The target is a transcriptional regulator of the HxlR family from Pseudomonadota, possibly a single domain of the full protein.

Target sequence: MGQGEIEVTAAASADGPGRLSANHRHQPNWSFDPQCPVRDVLDRIGDKWSTLILVTLANGPHRFSAVQRAIPDISKRMLTQTFRDLERDGLIARTVFPTKPPSVEYCLTPLGETLLEPLTVLVRWADRSHTAIRNARLAYDGTS

The site lies on helices. It combines the nonpolar side chains of Leu52, Val55, Ala58, Leu119 and Val123 with polar Asn59 and Thr120, acidic Glu113, Glu117 and Asp127, and basic Arg124 and Arg128. The binder is a 77-residue miniprotein that meets this surface with its first and third helices.

Starting binder: SEESEEERKEKRKRRYFRIIARIARRILKRRGLSEEEIEKVLKEGREELEKSDFEASSPLDLLRGLGMLLEKAEKYQ

A model of the two together, with the target as the first chain:
Amino acid sequence: MGQGEIEVTAAASADGPGRLSANHRHQPNWSFDPQCPVRDVLDRIGDKWSTLILVTLANGPHRFSAVQRAIPDISKRMLTQTFRDLERDGLIARTVFPTKPPSVEYCLTPLGETLLEPLTVLVRWADRSHTAIRNARLAYDGTS
Amino acid sequence: SEESEEERKEKRKRRYFRIIARIARRILKRRGLSEEEIEKVLKEGREELEKSDFEASSPLDLLRGLGMLLEKAEKYQ
Repeated sequence: MGQGEIEVTAAASADGPGRLSANHRHQPNWSFDPQCPVRDVLDRIGDKWSTLILVTLANGPHRFSAVQRAIPDISKRMLTQTFRDLERDGLIARTVFPTKPPSVEYCLTPLGETLLEPLTVLVRWADRSHTAIRNARLAYDGTS
Repeated sequence: SEESEEERKEKRKRRYFRIIARIARRILKRRGLSEEEIEKVLKEGREELEKSDFEASSPLDLLRGLGMLLEKAEKYQ
């Protein structure tokens, strides 16, 4: 079974205070609950704009317009909505500074920063696999 | 212009490396690497970047550079 990318032995770290089930540490949980947190995360970060915004903010806090300049093909409406979604998930934070007029900056939260490492692994895989994926797509399209 | 395009590229590479190095330090400290091991990773990564034609032209290039540093760290873990 070559499923090394999903090592559920780290489930011991999911046993926070008040959760005392040792059974979670000895076996993977294969229950495919529709409210599974893995599925929720994949739905959120699979969005086209969320990853680009998170990576942009990895460089430090940004004003709205600075993020838009870094991602010039995003609309203001889409950027606003994606900021709200990321803030709701606790991945970014908005800070209002007492300037005149008030200024607003967006930054990664500590939770958001922890997401960068898994994202680098995905990008590395995508870069290594790009040619194979493109060739498979061409072959499929040529026989359909 | 007094500054050549080659000089501008080198400035962008140095700035780019400072950003990914700052992020990598935080990650590698959480992984438990020593300060000495972190500095070796960063030195190796800087040398690789200096040899490459890599350009920081999009936000995703930060993930590529950061991933390169984290890969180099694997031998210290």

All structures here are models, and every effect on binding is computed from them, not measured. Substitutions always refer to the binder. Each variant is built on and compared with the reference, the best design so far, which is initially the starting sequence.

Ile19Phe/Leu60Ala/Glu74Lys gives a predicted loss. Phe19 lies against the target's Asn59 as isoleucine did, but Ala60 gives up the contact with the target's Leu52, and Lys74 brings positive charge near the target's Arg124. Lost packing and repulsion could both contribute.

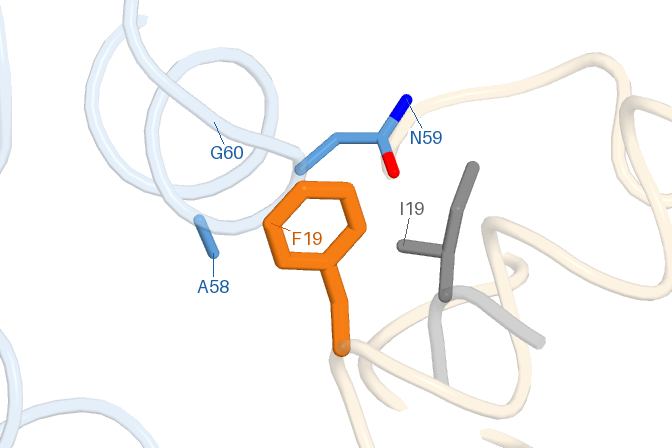
Ile19Phe beside target Ala58, Asn59 and Gly60, with the old side chain gray, the new one orange and target residues blue. These views use one predicted model apiece and draw its polar contacts as dashes; the discussion ignores those that don't recur across predictions.

With Pro59Trp/Leu66Gln/Glu74Asp, the modelled interaction gets much weaker. In the reference, Pro59 rests on the target's Val55 and Leu66 on its Thr120, while Glu74 has no lasting contact. Added bulk at 59 or polarity at 66 may disturb the fit, but the variant has no reliable placement to examine.

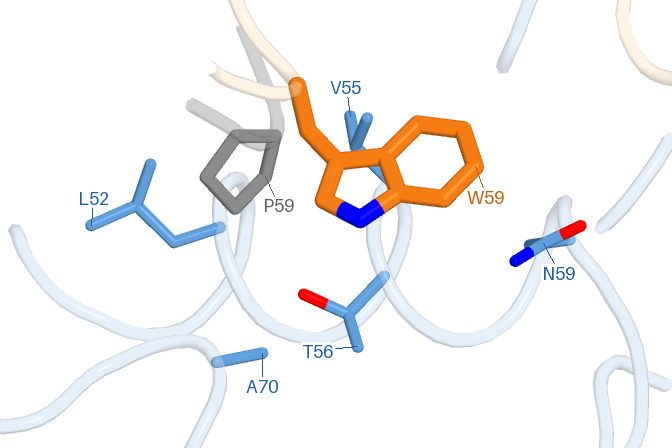
Pro59Trp, with the variant laid onto the earlier design's pose, near target Leu52, Val55, Thr56, Asn59 and Ala70.

Ile19Ser/Pro59Trp/Leu66Tyr is strongly disfavored by the calculation. It shrinks the side chain facing the target's Asn59 and puts large aromatics at two other packing positions. The binding mode becomes uncertain, and no single substitution can be blamed.

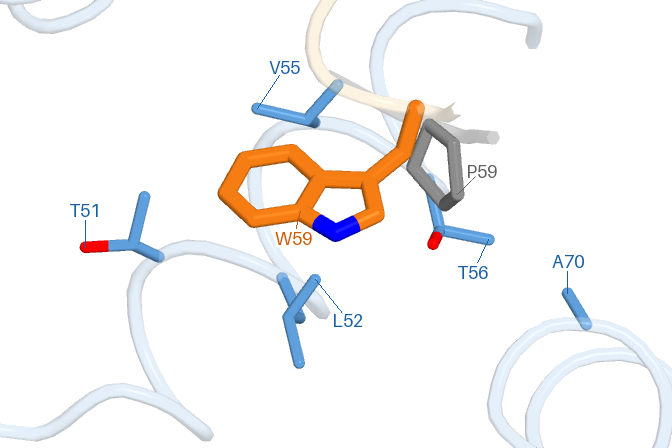
Pro59Trp with target Thr51, Leu52, Val55, Thr56 and Ala70.

Arg31Met/Leu63Glu/Glu74Ala is far less likely to bind, by the model, and finds no dependable pose. Methionine cannot keep Arg31's salt bridge to the target's Glu117. Glutamate puts a charge where Leu63 nestled among the target's Val55, Leu119 and Val123, probably a costly place to strip water from a carboxylate.

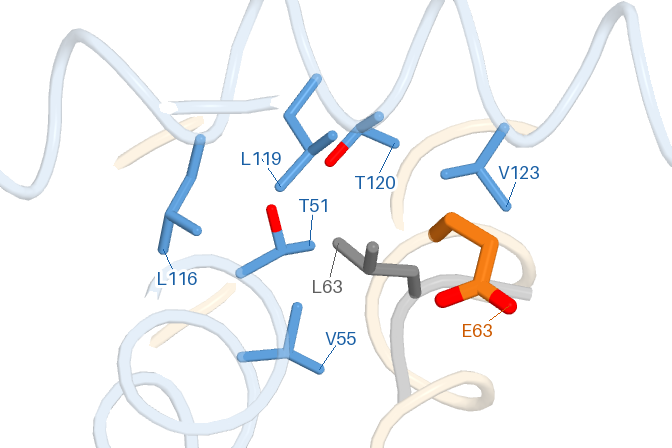
Leu63Glu among target Thr51, Val55, Leu116, Leu119, Thr120 and Val123.

For Ile23Val/Arg30Met/Arg31Pro, the predicted loss is large and the pose unresolved. Ile23 had covered the target's Ala58, Arg30 grazed its Glu113, and Arg31 paired with its Glu117. Two positive charges disappear beside these acids, and proline may also distort the first helix.

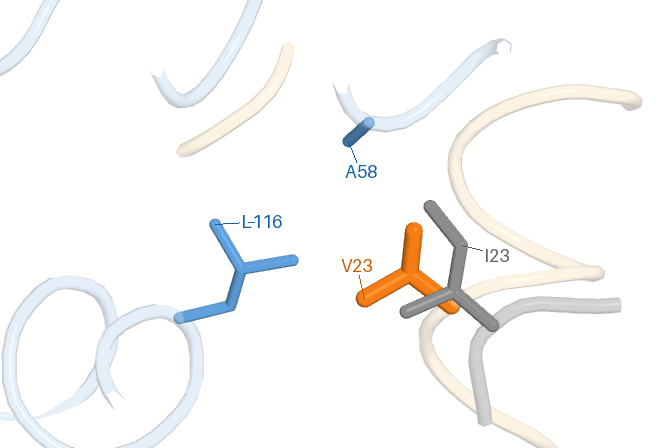
Ile23Val near target Ala58 and Leu116.

Leu66Ile gives a predicted gain and becomes the reference. Both isomers pack against the target's Thr120. Elsewhere, the binder's Arg26 gains a hydrogen bond to the backbone of the target's Ala58, and Pro59 leaves the target's Val55, now resting on Leu52. Branching closer to the backbone may seat the binder a little differently.

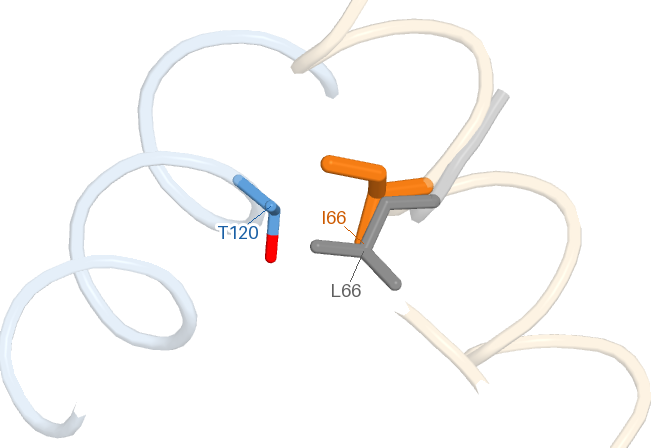
Leu66Ile beside target Thr120.

Arg26Tyr/Leu63Ala/Arg64Gly makes the modelled interaction much weaker, with no trustworthy pose. It removes the salt bridges from Arg26 to the target's Glu113 and from Arg64 to its Asp127, along with most of the nonpolar side chain at 63. Their separate costs are unknown.

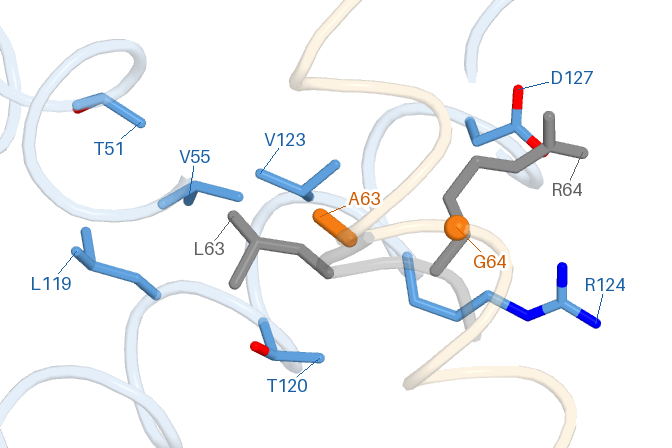
Leu63Ala and Arg64Gly with target Thr51, Val55, Leu119, Thr120, Val123, Arg124 and Asp127.

The calculation strongly disfavors Ile19Thr/Pro59Trp/Glu71Trp. Thr19 adds a hydrogen bond to the target's Asn59, but Trp59 only brushes the target's Val55, and neither it nor Leu60 holds the target's Leu52. Trp71 still lies on the target's Arg124, yet cannot form glutamate's salt bridges to Arg124 and Arg128. The new hydrogen bond apparently does not repay these losses.

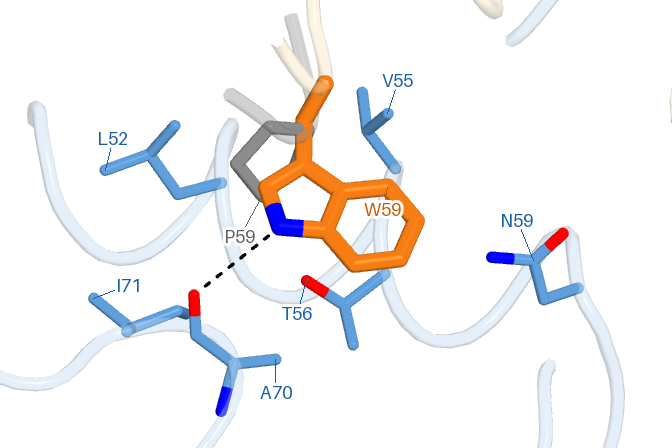
Pro59Trp with target Leu52, Val55, Thr56, Asn59, Ala70 and Ile71.

Leu63Val brings a predicted loss. Valine touches the same target residues as leucine, Val55, Leu119, Thr120 and Val123, so the contacts alone do not explain it. The shorter side chain may fill the space less snugly, and valine is also a poorer helix former.

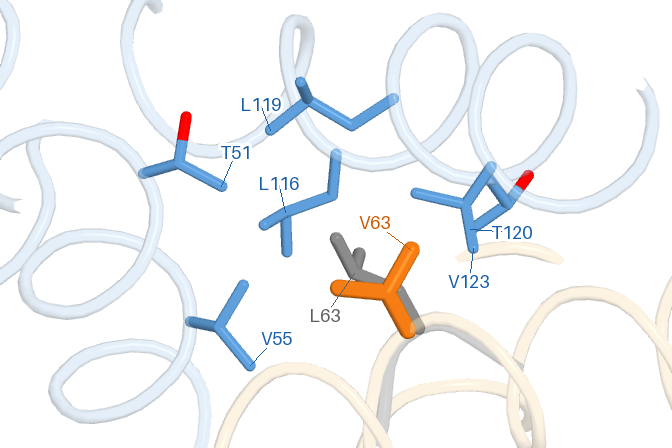
Leu63Val among target Thr51, Val55, Leu116, Leu119, Thr120 and Val123.

Arg26Glu is less likely to bind, by the model. Arginine bonded to the target's Ala58 backbone and paired with its Glu113; glutamate can do neither and makes no stable contact. Neighboring binder residues rearrange: Arg22 trades a hydrogen bond to the target's Asn59 for one to the Ala58 backbone, and Ile23 moves from Ala58 to the target's Leu116. Position 26 appears to need a positively charged hydrogen-bond donor.

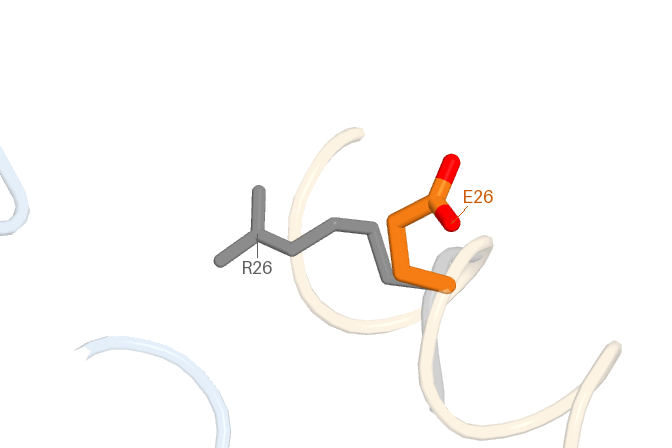
Arg26Glu, with the old binder laid onto the new pose and no target residue near enough to be drawn.

With Ile19Pro, the modelled interaction weakens. Proline still touches the target's Asn59, and the binder's Pro59 regains the target's Val55, but Glu71 loses its salt bridge to the target's Arg128. A proline within the first helix may bend it enough to shift distant contacts.

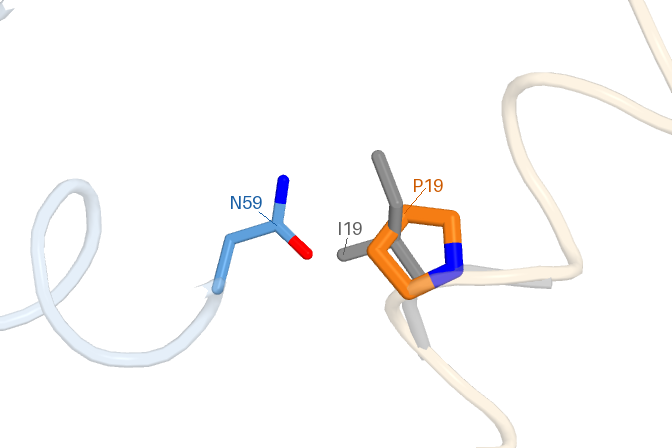
Ile19Pro beside target Asn59.

Gly67Leu is disfavored by the calculation. Leucine packs against the target's Thr120 and Arg124, which glycine hardly reached. However, Arg26 loses its bond to the target's Ala58 backbone and Glu71 its pairing with the target's Arg128. The added bulk plausibly props the two proteins apart.

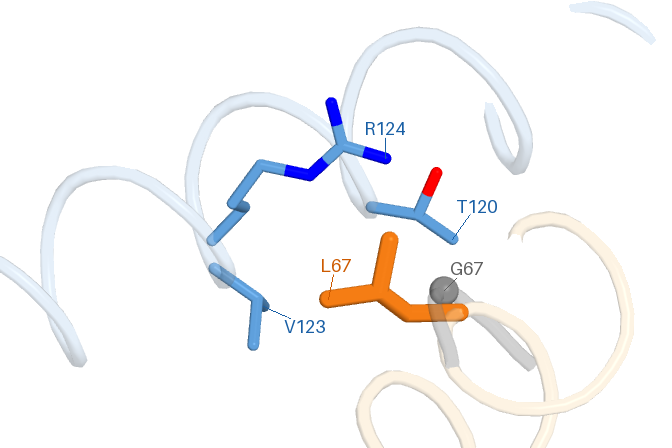
Gly67Leu with target Thr120, Val123 and Arg124.

Glu5Pro/Arg15Glu/Arg22Lys yields a predicted gain, and all three substitutions enter the reference. Position 5 stays clear of the target, and position 15 loses a glancing contact with the target's Asn59. Lys22 keeps arginine's hydrogen bonds to Asn59, including the one to its backbone, and also packs against it. That closer fit may help, although its share is not isolated.

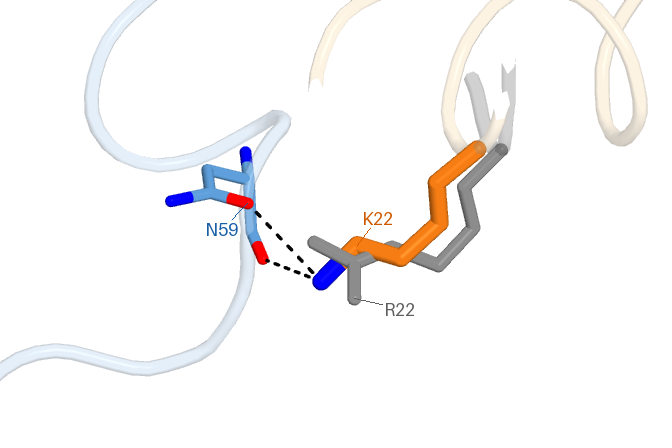
Arg22Lys beside target Asn59.

Leu60Ser weakens the modelled interaction. Leucine packed against the target's Leu52, which the small, polar serine scarcely reaches. Together with the earlier variant containing Ala60, this suggests that the position needs a sizable nonpolar side chain.

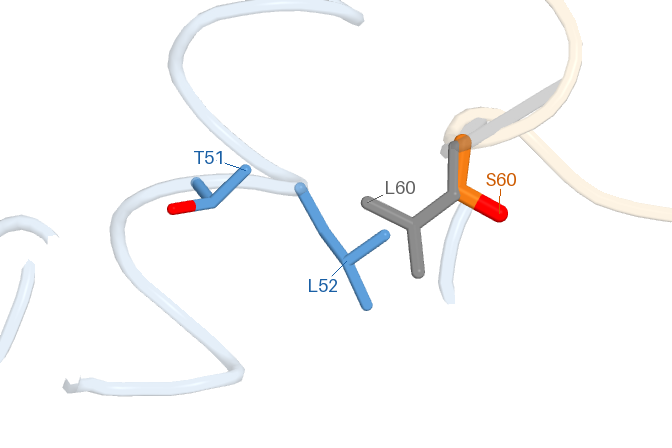
Leu60Ser near target Thr51 and Leu52.

Ile20Thr/Arg31Lys/Arg64Asn is favored by the calculation and is carried forward as the reference. Position 20 makes no lasting target contact. Lys31 preserves the salt bridge to the target's Glu117 and adds packing against it. Asn64 still lies on the target's Val123 and Asp127, exchanging the Asp127 salt bridge for a hydrogen bond to the target's Arg124. The binder's Arg30 now bonds to the target's Glu113 backbone, and its Met68 packs on Arg124.

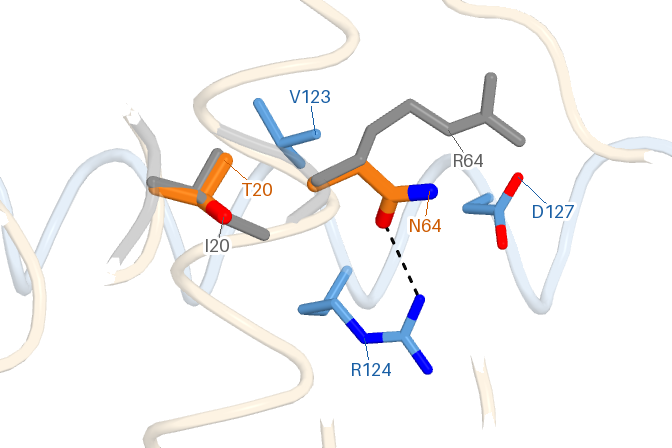
Arg64Asn and Ile20Thr, shown with target Val123, Arg124 and Asp127.

The reversion Asn64Arg gives a predicted loss. The salt bridge to the target's Asp127 returns, but the Val123 packing and Arg124 hydrogen bond go, as do the new contacts of the binder's Arg30 and Met68. This isolates a benefit of asparagine, perhaps because a short, neutral side chain sits beside Arg124 more comfortably than another arginine.

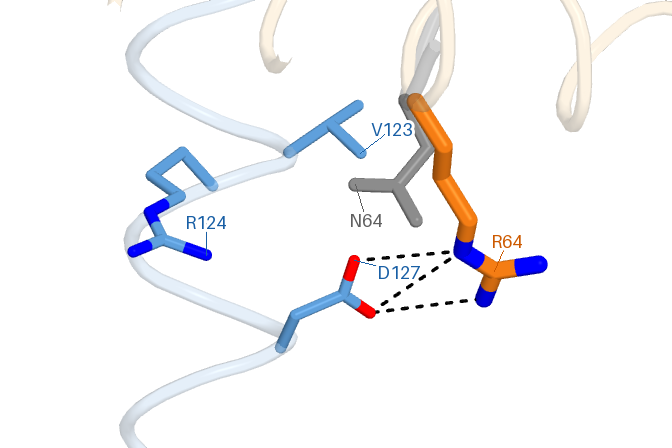
Asn64Arg with target Val123, Arg124 and Asp127.

Pro59Tyr is less likely to bind, by the model. Tyrosine reaches the target's Ala70 instead of Leu52, and the binder's Arg30 loses its bond to the target's Glu113 backbone. As with the variants containing Trp59, a large aromatic seems a poor replacement for the compact proline.

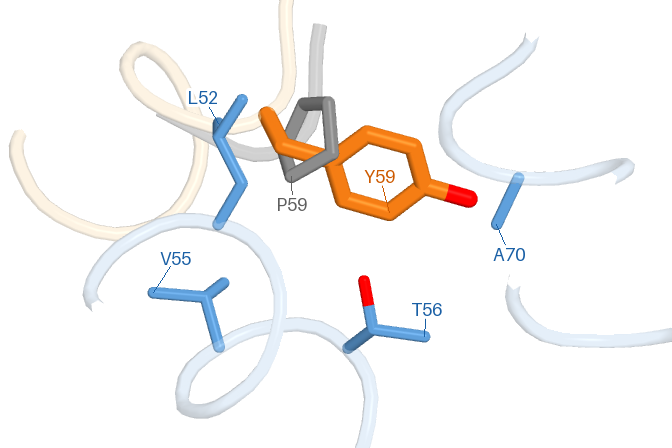
Pro59Tyr with target Leu52, Val55, Thr56 and Ala70.

The best design overall carries Glu5Pro/Arg15Glu/Ile20Thr/Arg22Lys/Arg31Lys/Arg64Asn/Leu66Ile. Its predicted gain over the start is large, and its interface is modelled with confidence.

Final binder: SEESPEERKEKRKREYFRITAKIARRILKRKGLSEEEIEKVLKEGREELEKSDFEASSPLDLLNGIGMLLEKAEKYQ

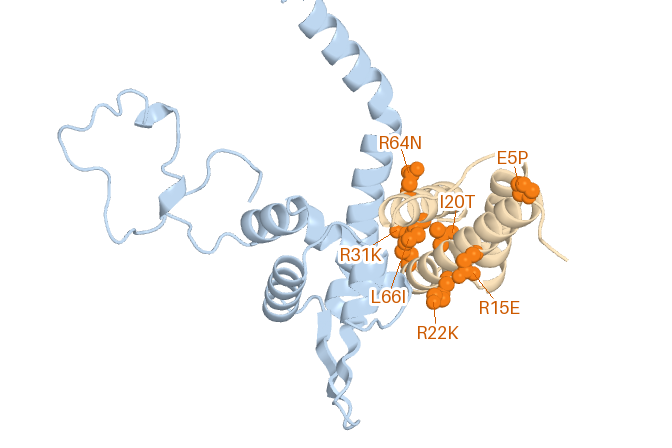
The final complex, with the target pale blue, the binder pale orange and side chains that differ from the start as orange spheres.

Against this target, the predictions favor a third helix with closely fitted nonpolar side chains: Pro59 and Leu60 on the target's Leu52, Leu63 among its Val55, Leu119 and Val123, and Ile66 on its Thr120. Alongside them, Asn64 and acidic Glu71 engage the target's Arg124, with Glu71 also reaching Arg128, while Gly67 leaves room for close approach.

On the first helix, the favored design places Ile19 and Lys22 on the target's Asn59 and Ile23 on its Ala58. Basic Arg26, Arg30 and Lys31 face the target's Glu113 and Glu117, with the evidence most direct for Arg26.

The calculations argue against proline at 19, an acid at 26, large aromatics at 59, smaller side chains at 60 or 63, arginine at 64 and bulk at 67. An added contact or salt bridge can accompany a predicted loss, so each is best judged by what happens across the rest of the interface.